Designing a minibinder against a Sulfobacillus PTS EIIA protein

The starting design is a helical minibinder of 90 residues that lays its fourth helix across a PTS EIIA type-4 domain-containing protein from Sulfobacillus.

Target sequence: MTGILLVSHSKQLAEGLAQLLHGVAGEDLLIETVGGMKTLGVDATMVLEGVDDLTDLGCTTILIFGDLGSAFLAAETARDLMQGSVDIRVVDAPFVEGSLAACMVLSMGSSAEEAITAAEEAYQIRKR

Starting binder: MSAAIAEALLDLVIRNLEAGGGPVSASFDEEYSRVKREFAADEEPDDAELFREMDALIDRRIDDPELRRQAKKAVAPALAMRMLMGPGAR

Backbone model:
Amino acid sequence: MTGILLVSHSKQLAEGLAQLLHGVAGEDLLIETVGGMKTLGVDATMVLEGVDDLTDLGCTTILIFGDLGSAFLAAETARDLMQGSVDIRVVDAPFVEGSLAACMVLSMGSSAEEAITAAEEAYQIRKR
Amino acid sequence: MSAAIAEALLDLVIRNLEAGGGPVSASFDEEYSRVKREFAADEEPDDAELFREMDALIDRRIDDPELRRQAKKAVAPALAMRMLMGPGAR
Repeated sequence: MTGILLVSHSKQLAEGLAQLLHGVAGEDLLIETVGGMKTLGVDATMVLEGVDDLTDLGCTTILIFGDLGSAFLAAETARDLMQGSVDIRVVDAPFVEGSLAACMVLSMGSSAEEAITAAEEAYQIRKR
Repeated sequence: MSAAIAEALLDLVIRNLEAGGGPVSASFDEEYSRVKREFAADEEPDDAELFREMDALIDRRIDDPELRRQAKKAVAPALAMRMLMGPGAR
């Protein structure tokens, strides 16, 4: 089962994105959010807590999306700390567009690899 | 309007699969525009609604599980990319 972890300096931003993803791609998607509540910030420990939450729900593969470079670094650090005990993919994709493309593809029954490909392709899509 | 667009797009996907497959994104834009012109509508249909209608329509119209899976595999990324695009990029 594939889970989505949204990593942001602001948990509120990540929660808003989770709401959008569920609204478009369906409520059955397993999505967790991490980020600062009262103060901005995210670190590898917060990411590991999100990974644990998704593994507790039965996820064997976790796709991680980050809003900024330091969120991406925190996710990579957490992945490295797990040393391959969980299949963690830090996806180099736009936070909103990439996670949306991945979720739409997953919701129609595609694989995690196909979802990663769709997410990565979002860098090529322009609004204009 | 969204149901008519979904039917036309699914017909396109089935024809593409029968011809050996391949990306459908550009053909989606052409077919979408063709059907929309027939409705003489000024507004765009809701992309999320179209996505859900395509998912349901595939389940309803295709009995073969492998063909159903193939149709969904073709449709999902095409609709995702379309949803990310603005009208000026299409």

On that helix, the binder's Ala76, Pro77, Ala80 and Met83 cover a nonpolar patch formed by target Val24, Ala101, Met104, Val105 and Met108, while Lys73 makes a salt bridge with target Glu114. Helix 3 adds Phe51 and Asp55 against target Met108, and the binder's tail follows the target loop from Ile125 to Arg128. All structures and binding changes described here come from computation, not from experiment.

Each round makes one or more replacements in the baseline, the best binder so far.

1. Does p.Ala80Gly do anything to binding at all? Result: Yes, it greatly weakens predicted binding. The binder's Ala80, in helix 4, rests against target Ala101 and Met104, and with glycine there the model finds no reliable placement. Losing the methyl group probably leaves a gap, and glycine's flexibility may also loosen the helix.

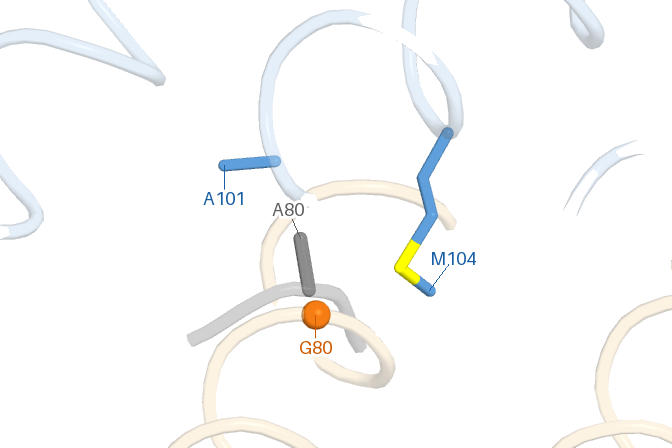
The p.Ala80Gly site, with the old side chain in gray, the new residue in orange, and target Ala101 and Met104 in blue. In every panel, a dashed line is a polar contact in that particular model; the text follows the consensus of the predictions, so the two can differ.

2. What impact does p.Gln70Arg have on binding strength? Result: Predicted strength is essentially unaffected. Neither glutamine nor the longer, positive arginine keeps a contact with the target from this helix 4 position, so the baseline stays.

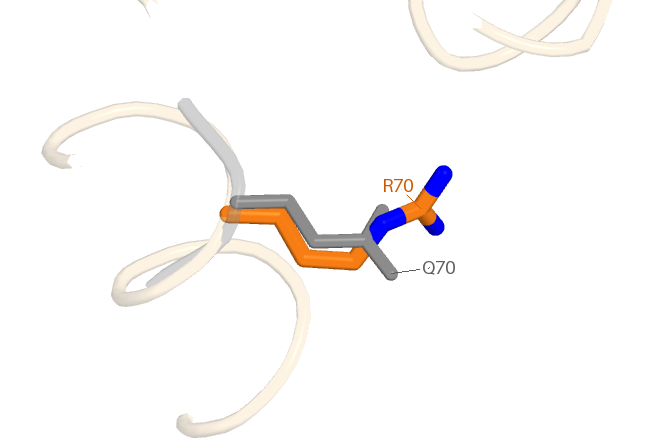
A close-up of p.Gln70Arg.

3. Does p.Glu43Arg strengthen the binder's hold on the target? Result: No, modelled binding stays roughly where it was. This loop residue has no lasting target contact with either charge, which may be why the reversal matters so little. Glu43 is retained.

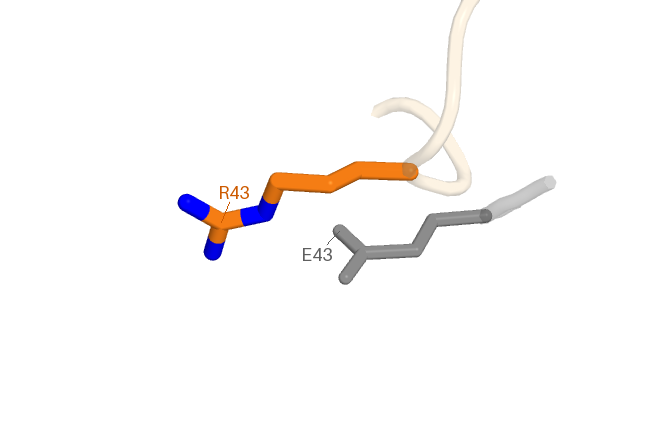
A close-up of p.Glu43Arg.

4. Is it true that the p.Ala76Tyr variant binds more poorly than the baseline? Result: Yes, it is predicted to bind far more poorly. Binder Ala76, in helix 4, fits against target Val105 and Met108, whereas the tyrosine variant cannot be placed with confidence. A space suited to a methyl group probably cannot take an aromatic ring.

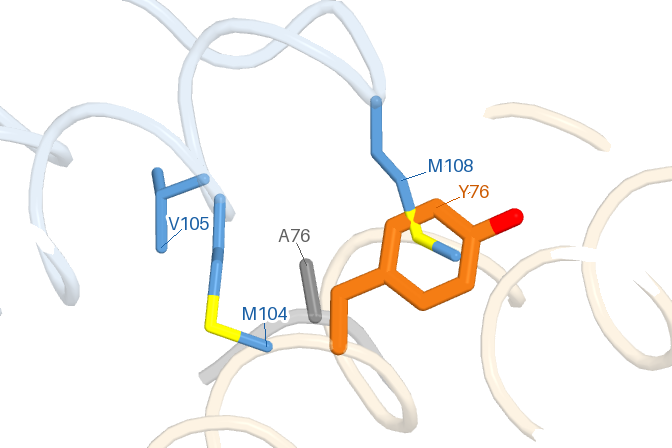
The p.Ala76Tyr variant laid onto the baseline pose, with target Met104, Val105 and Met108.

5. Weaker or stronger: the binder with p.Lys73His + p.Pro77Glu? Result: Stronger, by prediction, and the pair enters the baseline. In helix 4, His73 gives up lysine's salt bridge but still touches target Glu114, and adds packing against Val105 and a hydrogen bond to Ser110. Binder Glu77 loses proline's contact with target Val105 and sits near the like charge of Glu121. Binder Phe51 also gains contact with target Ala25 and Ser107. Histidine's fit or a more regular helix without proline could outweigh the repulsion, but the two replacements cannot be credited separately.

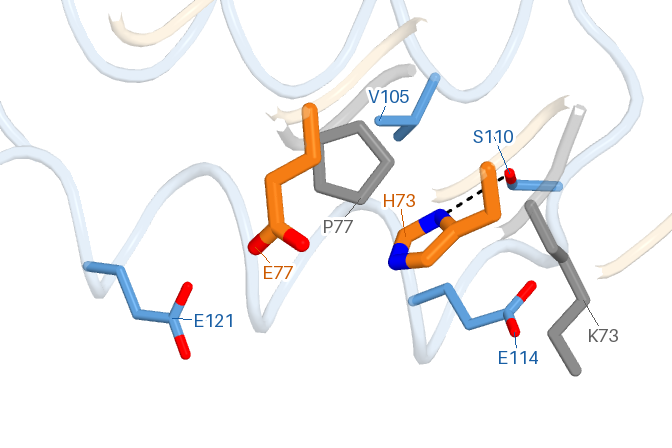
The p.Lys73His + p.Pro77Glu sites, with target Val105, Ser110, Glu114 and Glu121.

6. Might p.Ala78Gly make this a weaker binder? Result: Not weaker; it is predicted to be stronger, in fact, and is carried forward. Neither residue at this helix 4 position steadily touches the target. Glycine usually destabilizes a helix, and the contacts do not explain the gain.

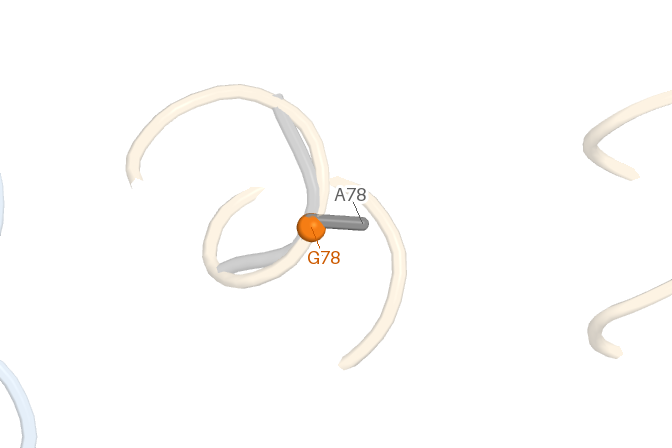
A close-up of p.Ala78Gly.

7. Does p.Leu12Phe change binding at all? Result: Yes, it weakens computed binding, so Leu12 stays. This helix 1 position engages the target neither before nor after. The larger ring may disturb the binder's own packing, though the contacts cannot confirm that.

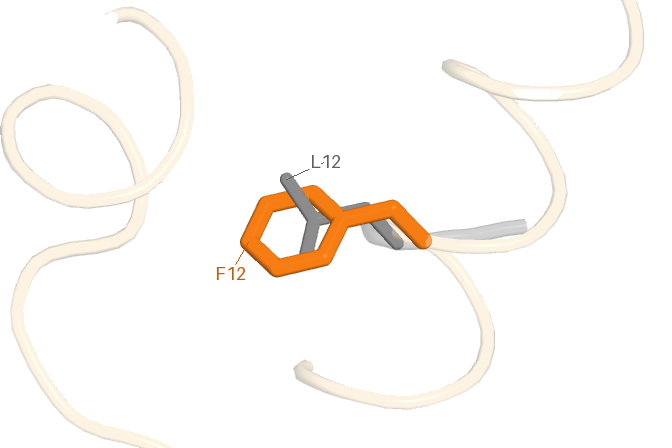
A close-up of p.Leu12Phe.

8. How does p.Glu77Ala affect binding strength? Result: Predicted strength is about the same, and Glu77 remains. Alanine removes the negative charge near target Glu121 and only grazes target Val105. This suggests that the repulsion costs little, and that the gain in round 5 does not depend on glutamate itself.

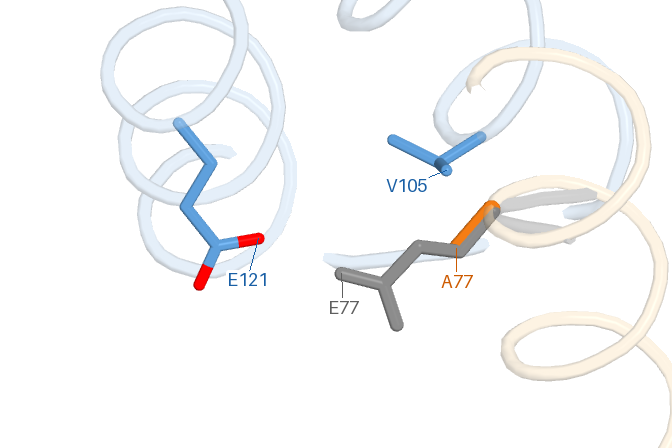
The p.Glu77Ala site, with target Val105 and Glu121.

9. Does p.Ile14Val tighten the binder's grip? Result: No, expected binding stays roughly level. Valine is a slightly smaller branched side chain, and neither residue holds a target contact from this spot in helix 1. The baseline keeps isoleucine.

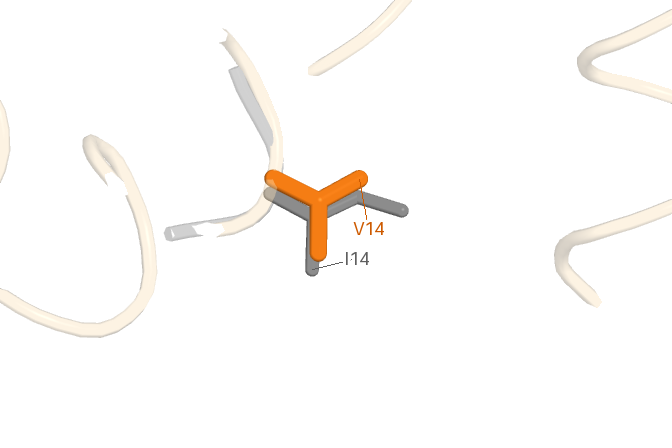
A close-up of p.Ile14Val.

10. Does the p.Asp55Lys variant bind less well than the baseline? Result: Yes, far less well in the model. Lysine still lies against target Met108, as aspartate does from helix 3, but nearby binder Phe51 loses its contact with target Ser107. The longer side chain or reversed charge may shift this helix, although that small change in contacts hardly explains so large a drop.

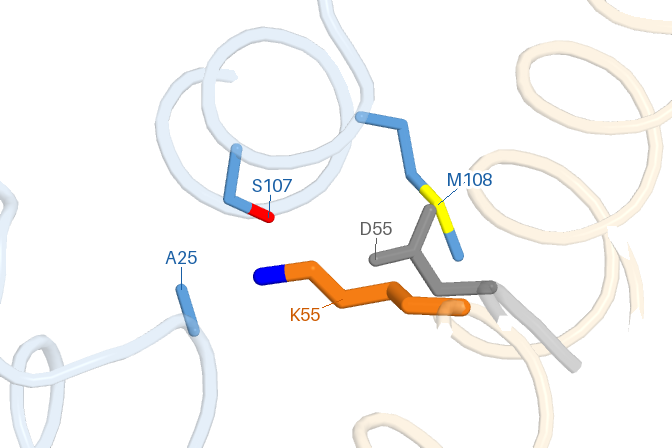
The p.Asp55Lys site, with target Ala25, Ser107 and Met108.

11. Weaker or stronger: the binder carrying p.Ser33Asp? Result: Stronger, as computed, and it becomes the baseline. Position 33, in helix 2, has no persistent target contact in either form, yet binder Met83 now reaches target Leu100. An indirect adjustment in how the binder sits is a plausible cause.

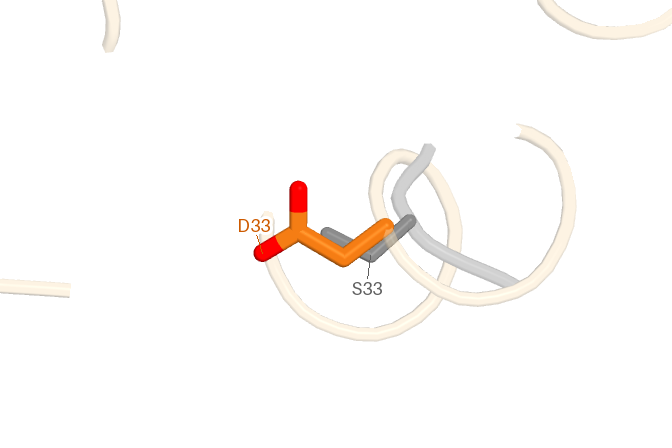
A close-up of p.Ser33Asp.

12. Would p.Asp55His + p.Met83Tyr make a weaker binder? Result: Yes, a much weaker one, by prediction. In the baseline, Asp55 just brushes target Met108, while Met83 nestles among target Val24, Leu100 and Met104. The variant has no dependable bound arrangement. A rigid tyrosine may fit badly where flexible methionine adapts, but round 10 shows that position 55 is also sensitive, so either replacement could be responsible.

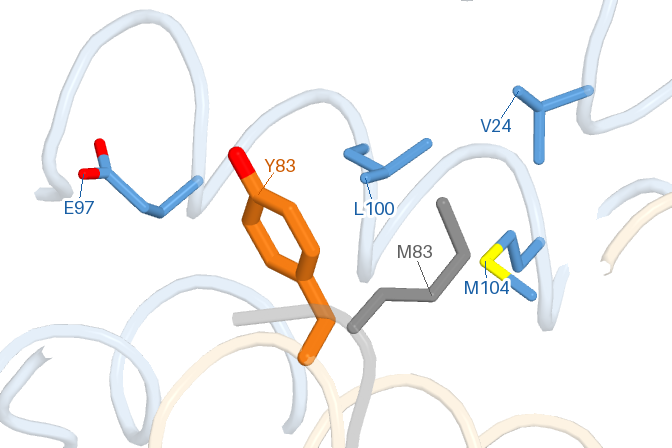
The p.Met83Tyr site, with the variant laid onto the baseline pose beside target Val24, Glu97, Leu100 and Met104.

13. Does p.His73Phe have any effect on binding? Result: Yes, it sharply weakens predicted binding. Binder His73 touches target Val105 and Glu114 and hydrogen bonds to Ser110; with phenylalanine, the binder's placement becomes uncertain. Lysine and histidine each find a polar partner here, so the site probably needs a polar group that phenylalanine lacks.

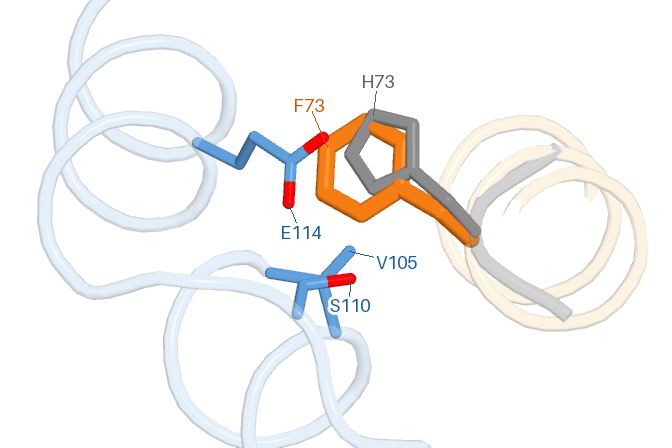
The p.His73Phe variant laid onto the baseline pose, with target Val105, Ser110 and Glu114.

14. What does p.Ile5Met + p.Glu7Asp do to binding strength? Result: Computed strength decreases. Neither helix 1 position keeps a target contact, before or after. Elsewhere, binder Met81 gains target Ala118 while binder Met83 loses target Leu100. The exchange suggests a less favorable seating of helix 4, which cannot be assigned to either replacement alone.

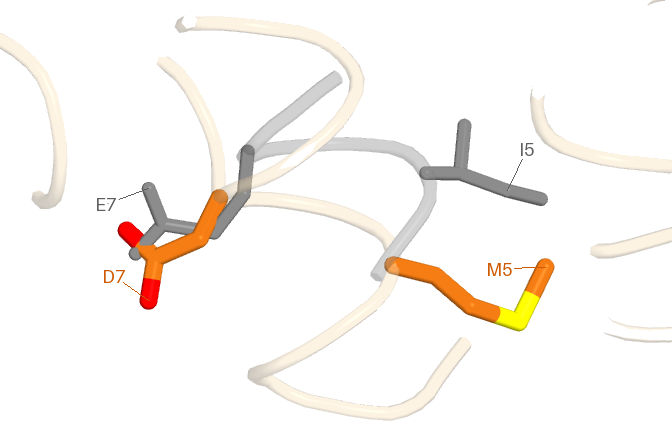
The p.Ile5Met + p.Glu7Asp sites, with the baseline binder laid onto the variant's pose.

15. Does p.Ser27Ala + p.Gln70Arg strengthen the hold on the target? Result: No, predicted binding stays about where it was. Position 27 in helix 2 and position 70 in helix 4 form no stable target contacts in either version, and the pair is not kept.

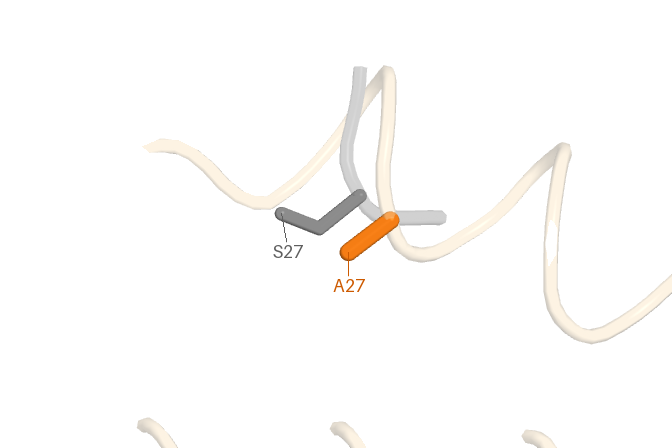
A close-up of p.Ser27Ala.

16. Is binding poorer with p.Gln70Arg alone on the present baseline? Result: No, modelled binding is comparable. As in round 2, neither side chain finds a steady partner on the target, and Gln70 stays.

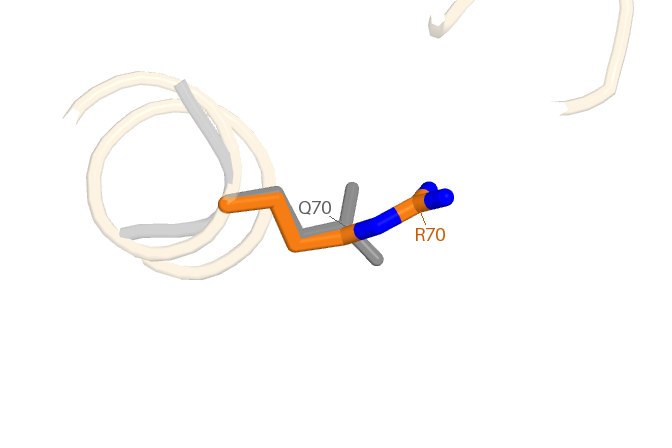
A close-up of p.Gln70Arg.

17. Weaker or stronger: the binder with p.Ala6Lys + p.Leu12Phe? Result: Weaker, in the prediction. Both helix 1 positions remain without lasting target contacts, but binder Met83 loses target Leu100. The outcome resembles that of Phe12 alone in round 7, so Lys6 need not be the cause.

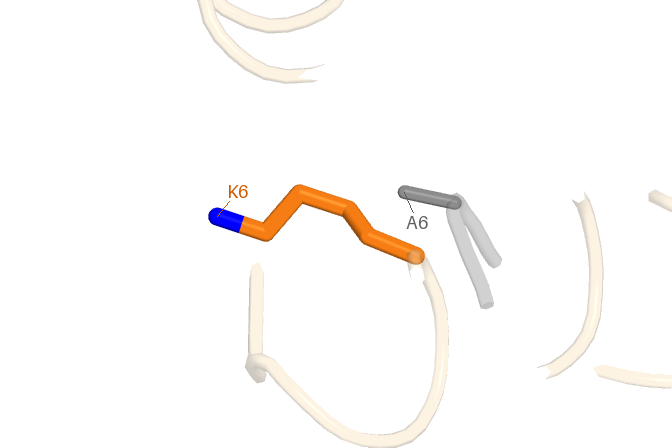
A close-up of p.Ala6Lys.

18. Might p.Leu12Phe + p.Asp29Ala make this a weaker binder? Result: Yes, it is predicted to be far weaker. Neither Leu12 in helix 1 nor Asp29 in helix 2 steadily contacts the target, yet the variant has no convincing placement. Losing Asp29 may compound a strain that Phe12 puts on the fold, but the contacts leave this open.

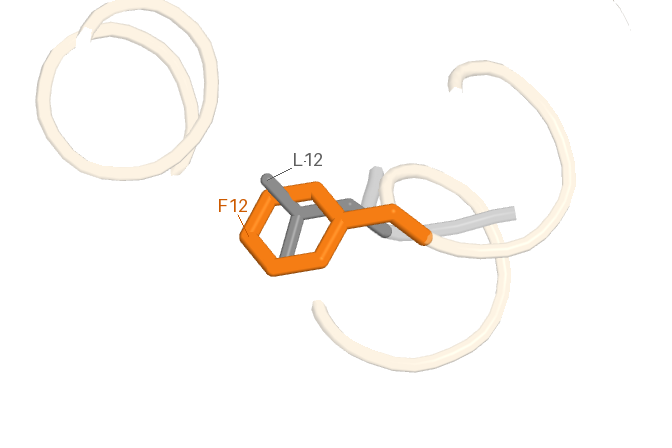
The p.Leu12Phe site, with the variant laid onto the baseline pose.

The best design overall is the baseline from round 11, carrying p.Ser33Asp + p.Lys73His + p.Pro77Glu + p.Ala78Gly. It is predicted to bind far better than the start, with a confidently modelled interface in which binder Arg69 supplies a salt bridge to target Glu114.

Final binder: MSAAIAEALLDLVIRNLEAGGGPVSASFDEEYDRVKREFAADEEPDDAELFREMDALIDRRIDDPELRRQAKHAVAEGLAMRMLMGPGAR

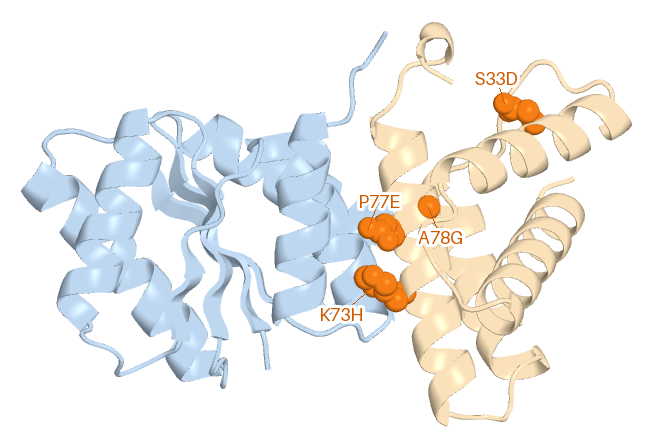
The whole final complex, with the target in pale blue, the binder in pale orange, and side chains that differ from the start as orange spheres.

Against this target, the predictions favor a helix lying close to the nonpolar patch around Met104, Val105 and Met108. Alanine suits binder positions 76 and 80, where the fit appears tight. Larger hydrophobic side chains surround them: Phe51 against target Ala25, Met104, Ser107 and Met108, and Met83 against target Val24, Leu100 and Met104. At the polar edge, position 73 appears to need a side chain able to hydrogen bond or pair charges, with histidine in the best design. Binder Met81, Leu84 and Met85 cover target Ile125, and Gly86 makes a backbone hydrogen bond with target Lys127, though these residues, like Phe51 and Arg69, are never varied.

The predictions argue against tyrosine at binder position 76, glycine at 80, phenylalanine at 73 and lysine at 55, while position 77 accepts glutamate or alanine about equally. Residues without target contacts matter too: the predictions favor Gly78 and Asp33, and keeping leucine rather than phenylalanine at position 12.